Designing an antibody against archaeal ribosomal protein uL13

Our target is the archaeal large ribosomal subunit protein uL13: MTEKIIIDAEGGVMGRIAAFAAKQALFGKEVVIVNCEHAAITGSPRRIIEGYQQKRGRGGTAQRGPYFPKSPERVMKRTVRGMLSHTQFRGRAAFKRVICYDAVPAEYQASKKTSMKREIKTKSINLARLSREL

We start from this antibody Fv, with its heavy (H:) and light (L:) chains each numbered sequentially: VH: EVQLVESGGGLVQPGGSLRLSCAASGYTFDDYYLNWVRQAPGKGLEWVGDIDPDIDVTNYNQNFKDRFTISRDKSKNTAYLQMNSLRAEDTAVYYCAREVTIRGPLIYFDYWGQGTLVTVSS VL: DIQMTQSPSSLSASVGDRVTITCRASESISYGGNNYFNWFQQKPGKAPKLLIYSVSSLQSGVPSRFSGSGSGTDFTLTISSLQPEDFATYYCHQLGDGDSAFGQGTKVEIK

The predicted pose of the binder on its target:
């Protein structure tokens, strides 16, 4: 029987959520991550924004180059992808088990969700703000 | 310094129950998966299961999922292995081990406790 | 589930010998390259100790005479010049589908 986990990303650290999702997906579980827009990246907001802006600039031409995503759910999903080997069969299968949403879609509004919220005592920026700056 | 100390092993009759503890110190308990691994006398290592101590999510070796339960108490920096319906073949040294997960999925077990012996015998 | 088979199950060797231990997975389990395959050393009465992580990366404090290699289903631990403290049992380990699996172990003994 396939186990399904619904994570509420609000107040959680993106890297920790993505690592968790990748591991559970490798164990064959389906992982749904909601409220990705409210997940945080720890560190200097200025340095984080500049780093992501640089990634988007490299992929911004109409002719070539990979497009780096802007929306919070795609940033989260890209982070999960980086923790899996998308070029290997098992990594690709695990990646397909992870589904991310910016907010909470109607189908998951009433669902039981697991919080990964924790007190963040250092500088941070959430994905909604990061998205606005990109 | 990272330390893991198992306790709660001992002699128990078949069909009995026992709860093992793994007390962790020297690191942030919530940041690392904790694994249980056992070794029957003269045999190799067998993974039992793990726990994400931050959110209480577990994975189990399917051979144990009906009889063994992993849990934790964050306030005590302690993980537990509850073993029920014990059999003679469950006789082993039980280790806890810390898993490095901060930058990705399961990579490796970097610190181990010294183990606690469980003997299941009439 | 993935089965990990080590070869040999035991070996006898002299100090200074080159020792090679292999580990074969029952199916390909590569996930993002090298992140999921490890080697452990265990001496009698002691807990296992991490030697090599992510196929070929030496854990801090592990001598350079230890090396790991491999990909796909076949992995190798090599000890280039065996020392007295290297007589132990060695286990491979990998994350499997739905579990975490160890090989059965290879005992390295003094000849």
């Amino acid at each position: 029987m396939t186990e399904k986990i619904i994570i509420d990303a609000e107040g959680g650290v993106m890297g920790r959520i993505a690592a968790f999702a990748a591991k559970q997906a490798l164990f064959g579980k389906e992982v749904v991550i909601v409220n990705c827009e409210h997940a945080a990246i720890t560190g200097s907001p200025r340095r984080i924004i500049e780093g992501y802006q640089q990634k988007r600039g490299r992929g911004g031409t109409a002719q070539r180059g990979p497009y780096f995503p802007k929306s919070p759910e795609r940033v989260m999903k890209r982070t999960v992808r980086g923790m899996l080997s998308h070029t290997q069969f098992r990594g690709r299968a695990a990646f397909k088990r992870v589904i991310c949403y910016d907010a909470v879609p109607a189908e998951y509004q009433a669902s039981k969700k697991t919080s990964m919220k924790r007190e963040i005592k250092t500088k941070s920026i959430n994905l909604a703000r990061l998205s606005r700056e990109l | 310094e990272v330390q893991l100390v198992e306790s709660g092993g001992g002699l128990v009759q078949p069909g009995g129950s026992l709860r093992l503890s793994c007390a962790a110190s020297g690191y942030t308990f919530d940041d690392y998966y904790l694994n249980w691994v056992r070794q029957a006398p003269g045999k190799g290592l067998e993974w039992v299961g793990d726990i994400d101590p931050d959110i209480d999510v577990t994975n189990y070796n399917q051979n144990f999922k009906d009889r063994f339960t992993i849990s934790r108490d964050k306030s005590k920096n302690t993980a537990y292995l509850q073993m029920n319906s014990l059999r003679a073949e469950d006789t082993a040294v039980y280790y806890c081990a810390r898993e490095v997960t901060i930058r990705g999925p399961l990579i490796y077990f970097d610190y181990w406790g010294q183990g606690t012996l469980v003997t299941v015998s009439s | 589930d993935i089965q990990m088979t080590q070869s040999p199950s035991s070996l006898s060797a002299s100090v200074g010998d080159r020792v090679t231990i292999t580990c074969r997975a029952s199916e390909s389990i590569s996930y993002g390259g090298n992140n999921y395959f490890n080697w452990f050393q265990q001496k009698p009465g002691k807990a296992p100790k991490l030697l090599i992580y992510s196929v070929s990366s030496l854990q801090s404090g592990v001598p350079s005479r230890f090396s790991g290699s491999g990909s796909g289903t076949d992995f190798t631990l090599t000890i280039s010049s065996l020392q007295p403290e290297d007589f132990a049992t060695y286990y491979c380990h990998q994350l499997g589908d739905g579990d975490s699996a160890f090989g059965q172990g290879t005992k390295v003994e003094i000849k």

All structures and binding outcomes here are predicted in silico by a model, not measured.

1. We begin with H:Asp31Glu in CDR-H1 and H:Val57Thr in CDR-H2, and the pair underperforms the starting design in silico. That design is our reference, meaning the best so far. In it, H:Asp31 forms salt bridges with the target's Arg16 and Arg118, and H:Val57 rests against the target's Phe20; residues without a prefix always belong to the target. Glutamate keeps the charge but holds it farther out, while threonine swaps a methyl group for a hydroxyl. Either could disturb the fit, but the variant has no reliable pose, so we cannot say which matters.

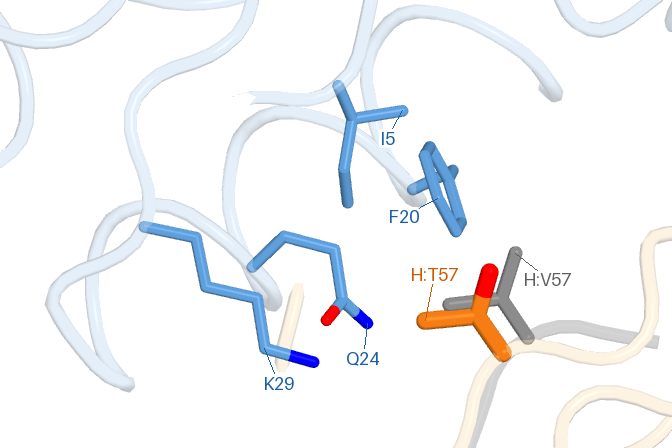
H:Val57Thr is shown with the old side chain in gray, the new one in orange, and target residues Ile5, Phe20, Gln24 and Lys29 in blue. The close-ups each come from a single predicted structure, whose polar contacts are dashed; some don't hold up in repeat predictions, and the text doesn't count them.

2. This round combines H:Ile55Val and H:Val57Thr in CDR-H2 with L:Phe37Leu in CDR-L1. It also underperforms, and the reference stands. H:Ile55 ordinarily lies against Phe20, Thr114 and Met116, H:Val57 shares Phe20 with it, and L:Phe37 has no consistent contact with the target. A shorter side chain and a more polar one may together cover Phe20 less well. The model cannot place this variant with confidence, however, so the verdict applies only to the combination.

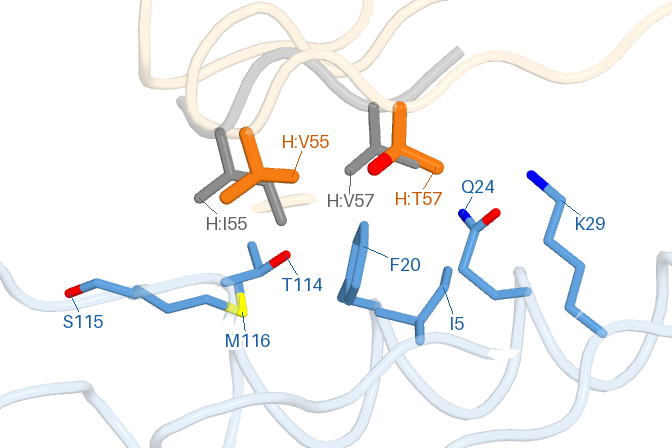
H:Ile55Val and H:Val57Thr appear with target residues including Phe20, Gln24, Thr114 and Met116.

3. Next come H:Tyr33Leu in CDR-H1 and H:Gly104Asp in CDR-H3, which underperform by a wide margin. In the reference, H:Tyr33 leans on Lys23 and hydrogen-bonds to Gln24, both on a target helix, while H:Gly104 just grazes Ala19 and Met83. Leucine cannot make that hydrogen bond, and aspartate brings bulk and charge next to nonpolar residues. Both are plausible costs, though no dependable pose emerges to check them against.

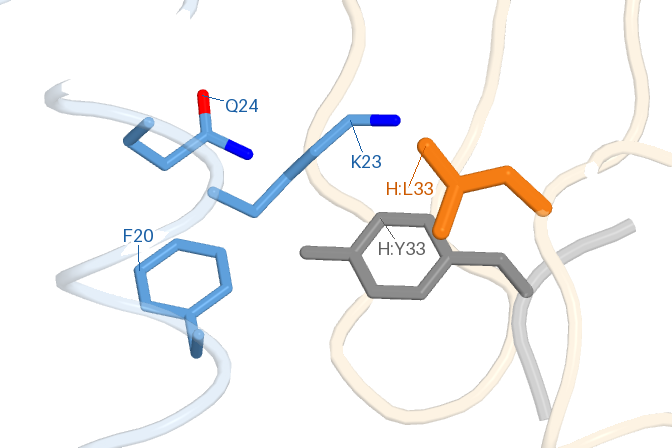
H:Tyr33Leu is drawn beside the target's Phe20, Lys23 and Gln24.

4. With the single mutation L:Leu95Arg, in CDR-L3, the design falls far below the reference in silico. The leucine sits against Leu26 and Phe27, a hydrophobic patch on the target. Arginine is longer and charged, and burying it there would probably strip away water without supplying a compensating partner. The model no longer settles on a binding arrangement.

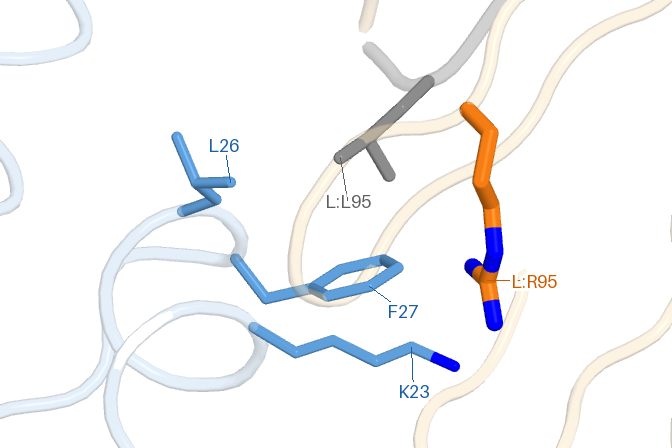
L:Leu95Arg is laid onto the reference pose, near the target's Lys23, Leu26 and Phe27.

5. We now take H:Val57Pro in CDR-H2 with L:Ser30Gln in CDR-L1, and the variant heavily underperforms. Before the change, H:Val57 contacts Phe20, whereas L:Ser30 only brushes Gln88; afterwards the pose is too uncertain to read. Proline restricts the backbone and removes its amide hydrogen, so a distorted CDR-H2 is a reasonable suspicion, although this round does not separate the two mutations.

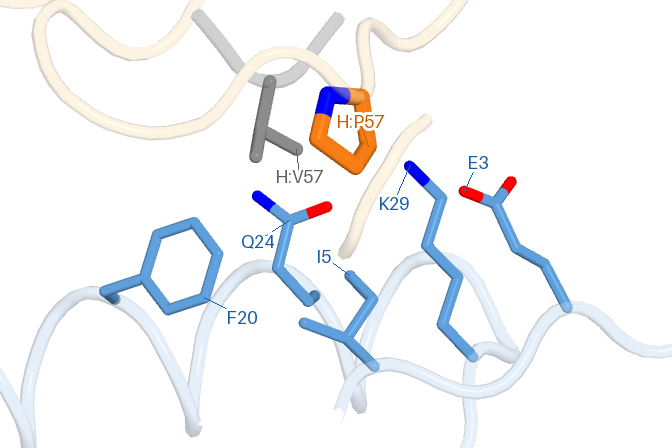
H:Val57Pro is overlaid on the reference pose, with the target's Glu3, Ile5, Phe20, Gln24 and Lys29.

6. Returning to CDR-L3, we try L:Leu95Gln alone. It greatly underperforms in silico, and a credible pose is again missing. Glutamine is neutral and closer to leucine in size, so charge alone is unlikely to explain round 4. Taken together, the two results suggest that Leu26 and Phe27 need a nonpolar partner at this position.

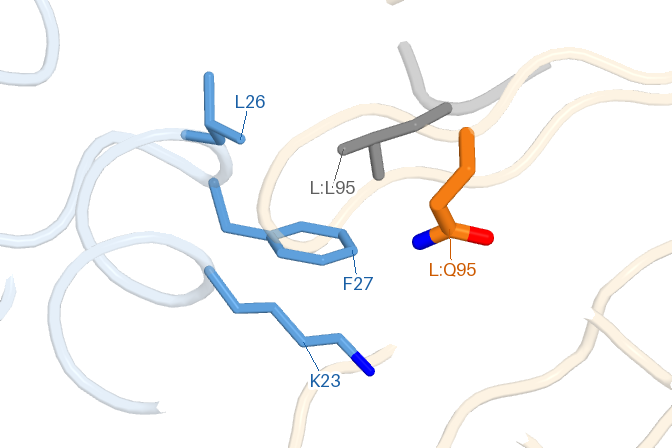
L:Leu95Gln is placed on the reference pose beside the target's Lys23, Leu26 and Phe27.

7. The mutation H:Ile55Asp, in CDR-H2, leaves the design far behind the reference. Isoleucine offers a hydrocarbon surface to Phe20, Thr114 and Met116. Aspartate offers a short, strongly hydrated carboxylate, which probably suits that largely nonpolar patch poorly. We have no trustworthy structure of the variant complex, but the mutation stands alone, so the loss belongs to it.

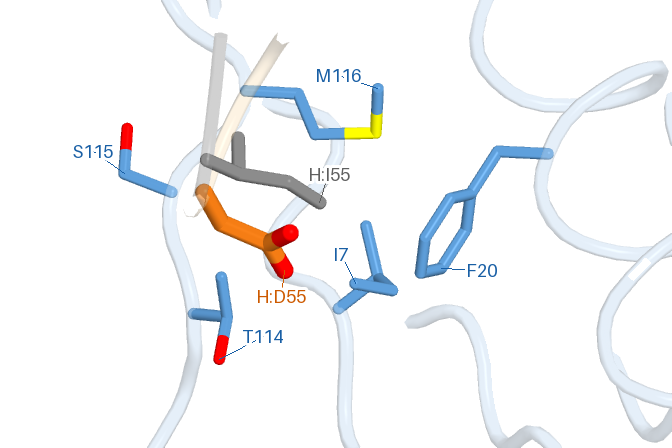
H:Ile55Asp is superimposed on the reference pose, among the target's Ile7, Phe20, Thr114, Ser115 and Met116.

8. Staying in CDR-H2, we pair H:Asp52His with H:Val57Thr, and this design outperforms the reference in silico. Where the aspartate hardly reached Phe20, H:His52 packs against it. H:Thr57 keeps its own contact with Phe20 and adds Gln24. Elsewhere, H:Pro105 and L:Leu95 both lose their packing with Leu26. A histidine ring is plausibly a better neighbor for phenylalanine than a carboxylate is. Since threonine also appeared in two losing rounds, it is tempting to credit the histidine, but neither is tested alone. Both carry forward into the new reference.

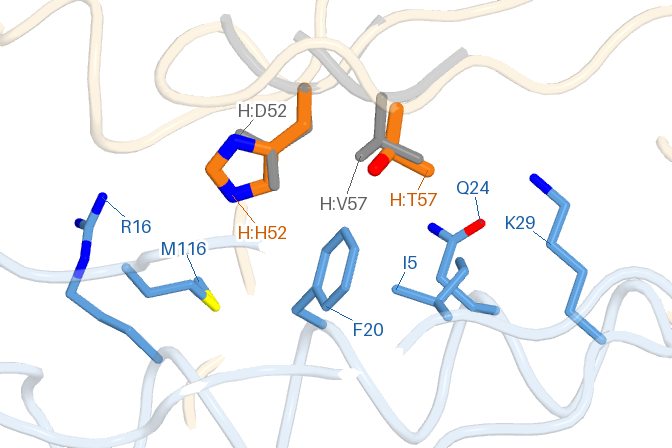
H:Asp52His and H:Val57Thr are shown with target residues including Arg16, Phe20, Gln24 and Met116.

9. Here we have H:Asp50Asn in CDR-H2, L:Tyr31Met in CDR-L1 and L:Gly98Asn in CDR-L3. Together they underperform severely and are dropped. H:Asp50 forms a salt bridge with Lys23, but the neutral asparagine merely skims Phe27. L:Met31 trades the tyrosine's packing on Leu26 for a backbone hydrogen bond to Gln88, and L:Asn98 makes a backbone-to-backbone hydrogen bond with Phe27, which the glycine scarcely touched. The pose also shifts: H:Ile55 loses Thr114, and both H:Thr57 and H:Asn59 lose Gln24. The salt bridge and the aromatic ring may each help position the antibody, and the new bonds apparently do not compensate.

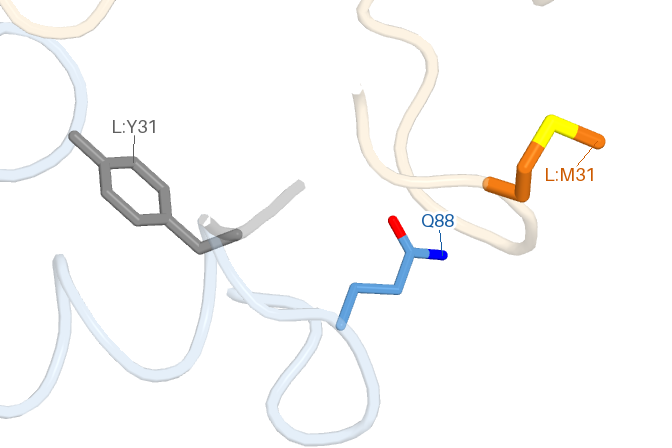
L:Tyr31Met is shown near the target's Gln88, with the reference binder laid onto the variant's pose.

10. Now H:Ile55Val in CDR-H2 joins L:Tyr31Trp in CDR-L1 and L:Ser100Ile in CDR-L3. In silico, the trio outperforms the reference. L:Trp31 keeps the tyrosine's contact with Leu26 and also reaches Arg90; a broad indole ring is well suited to lying against both leucine and arginine. H:Val55 retains Phe20 and Thr114 but gives up Met116, and L:Ile100, like the serine before it, only grazes Phe27. H:Pro105 also recovers Leu26. The tryptophan offers the most visible explanation, though the gain belongs to the set, and all three mutations enter the reference.

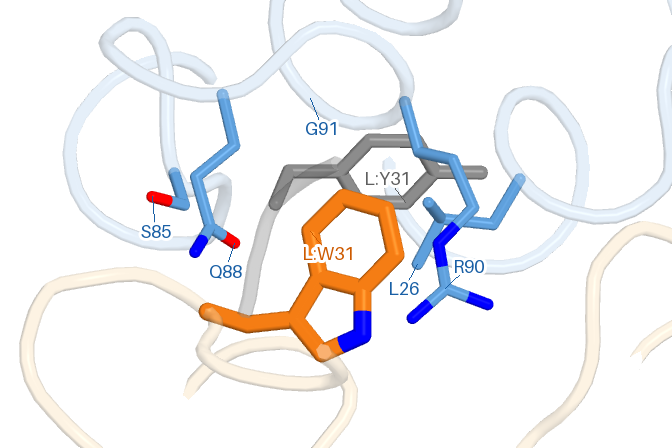
L:Tyr31Trp appears with the target's Leu26, Ser85, Gln88, Arg90 and Gly91, with the earlier binder laid onto the variant's pose.

11. This round brings H:Asn59Ser in CDR-H2, H:Arg103Trp in CDR-H3 and L:Ile100Val in CDR-L3, and the result underperforms. H:Asn59 hydrogen-bonds to both Gln24 and Lys29 while resting on Phe27. The shorter serine keeps Lys29 and Phe27 but misses Gln24. H:Trp103 packs against Met83, which the arginine only brushed, and L:Val100 stays at the edge of Phe27. The lost hydrogen bond may outweigh the added packing, although the other mutations could carry costs of their own. We keep none of them.

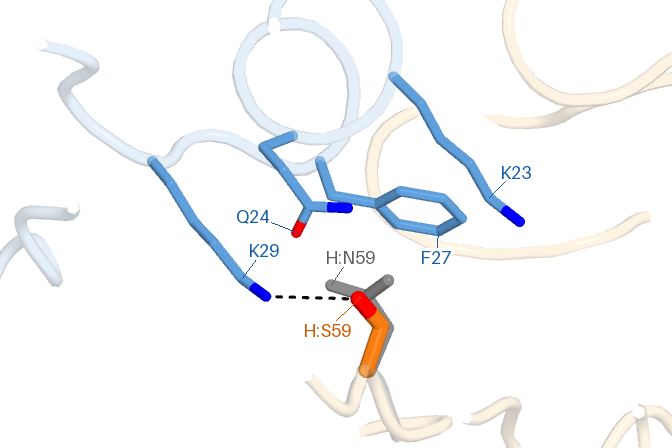
H:Asn59Ser is drawn with the target's Lys23, Gln24, Phe27 and Lys29.

12. With H:Asp31Tyr in CDR-H1 and L:Gly32Val in CDR-L1, the design performs about level with the reference. The tyrosine gives up the salt bridges to Arg16 and Arg118 and lies against Arg16 instead. L:Val32 makes only glancing contact with Ser85, much as the glycine did with Leu84 and Ser85. Perhaps aromatic packing replaces what the charges provided, or perhaps those salt bridges contribute little. The reference is unchanged.

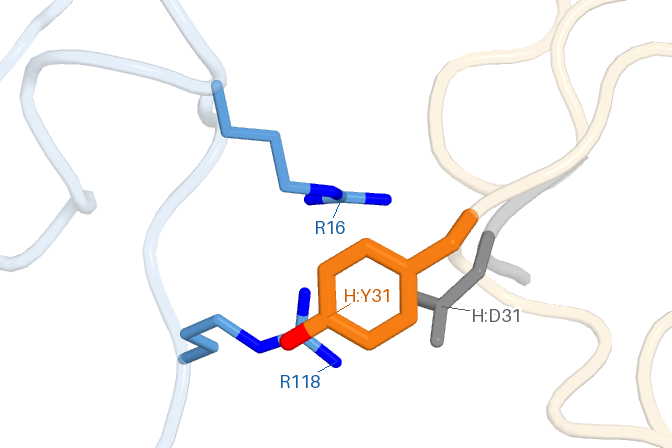
H:Asp31Tyr is shown beside the target's Arg16 and Arg118.

13. Next we combine H:Tyr33His in CDR-H1, L:Gly32Ser in CDR-L1 and L:Gly96His in CDR-L3. The variant underperforms in silico and is set aside. H:His33 still leans on Lys23 but lacks the hydrogen bond to Gln24. L:Ser32 lightly touches Gln88, Phe89 and Arg90, and L:His96 turns a marginal contact with Arg90 into packing. Nearby, L:Tyr36 gains Leu26 and L:Ile100 settles against Phe27, while L:Trp31 loses Leu26. As in rounds 9 and 11, a lost bond to Gln24 accompanies a poorer result, which suggests that it matters without isolating it.

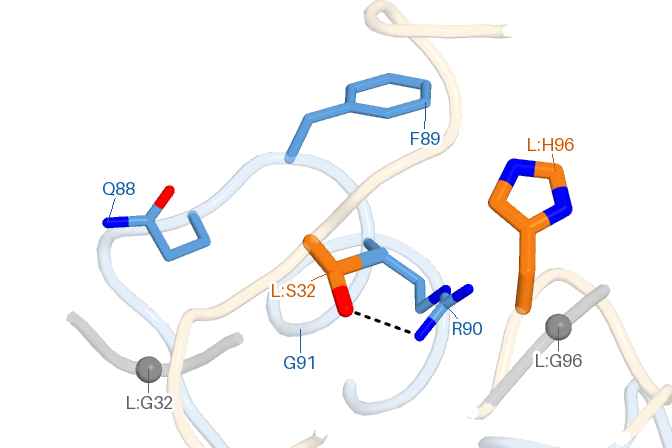
L:Gly32Ser and L:Gly96His appear with the target's Gln88, Phe89, Arg90 and Gly91, with the reference binder laid onto the variant's pose.

14. On its own, L:Phe37Leu in CDR-L1 outperforms the reference in silico and is carried forward. Neither side chain makes a stable contact with the target, so direct contacts do not explain the gain. The changes lie elsewhere: H:Thr57 now packs against Ile5, and the backbone of L:Ser28 hydrogen-bonds to Gln88. The smaller residue may let the antibody's loops settle differently. Notice that the reference now holds all three mutations that underperformed together in round 2, so their effect appears to depend on the surrounding sequence.

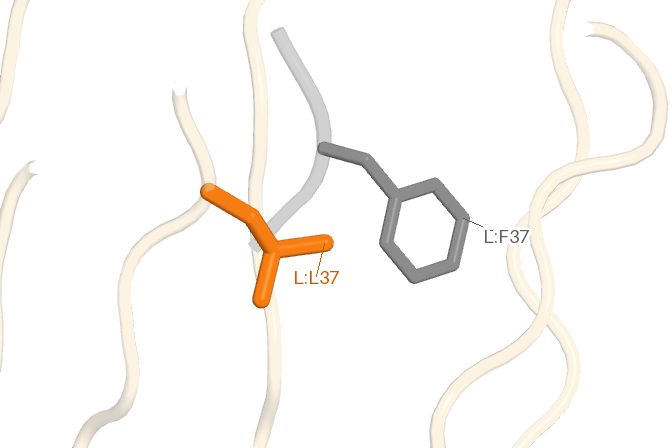
L:Phe37Leu is shown with no target residue close enough to draw.

15. We turn to L:Ser28Tyr in CDR-L1, with L:Gly96Leu and L:Asp99Tyr in CDR-L3, and the variant roughly matches the reference. L:Tyr28 preserves the hydrogen bond to Gln88, as we might expect of a bond made by the backbone. L:Leu96 loses the glycine's faint contact with Leu26, and L:Tyr99 reaches Phe27 no better than the aspartate did. The larger side chains seem to find nothing useful to do, and the reference stays.

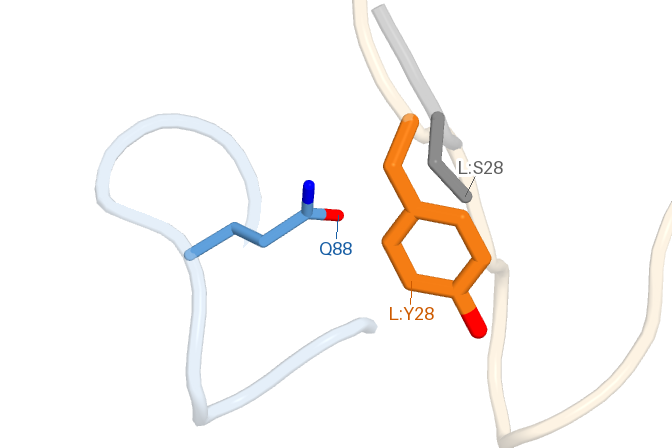
L:Ser28Tyr is drawn next to the target's Gln88.

The best design overall is the one from round 14: VH: EVQLVESGGGLVQPGGSLRLSCAASGYTFDDYYLNWVRQAPGKGLEWVGDIHPDVDTTNYNQNFKDRFTISRDKSKNTAYLQMNSLRAEDTAVYYCAREVTIRGPLIYFDYWGQGTLVTVSS VL: DIQMTQSPSSLSASVGDRVTITCRASESISWGGNNYLNWFQQKPGKAPKLLIYSVSSLQSGVPSRFSGSGSGTDFTLTISSLQPEDFATYYCHQLGDGDIAFGQGTKVEIK

It carries H:Asp52His, H:Ile55Val, H:Val57Thr, L:Tyr31Trp, L:Phe37Leu and L:Ser100Ile. It far outperforms the starting design in silico, and its interface is predicted with confidence.

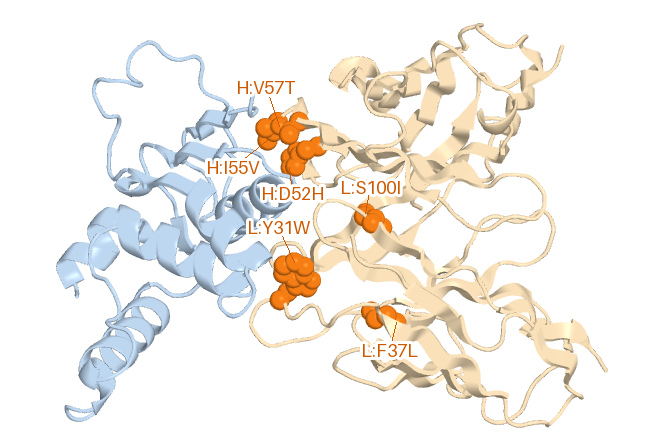
The whole final complex is shown with the target in pale blue, the binder in pale orange, and side chains that differ from the start as orange spheres.

So what does this target want from a binder? The predictions favor close, largely nonpolar cover for two patches. Around Phe20, that means the ring of H:His52, a branched hydrophobic residue such as H:Val55, which reaches Thr114 and Met116 in the final model, and the compact H:Thr57. Around Leu26 and Phe27, it means L:Leu95, framework H:Trp47, H:Pro105 and a large aromatic residue, L:Trp31, spanning Leu26 and Arg90. Away from direct contact, they favor L:Leu37 over phenylalanine in this background.

The favored designs also keep the polar partners: acidic H:Asp50 and H:Glu99 for Lys23, H:Tyr33 and H:Asn59 for Gln24, and H:Asn59 and the H:Thr58 backbone for Lys29. In the final model, L:Glu27 and L:Asp97 pair with Arg90, and H:Asp31 pairs with Arg16 and Arg118, though that aspartate appears replaceable.

The predictions argue most clearly against a polar or charged replacement for L:Leu95 and an acid in place of H:Val55. With less certainty, because the mutations came in groups, they discourage proline in place of H:Thr57, aspartate in place of H:Gly104, neutralizing H:Asp50, and shortening the side chains that hydrogen-bond to Gln24.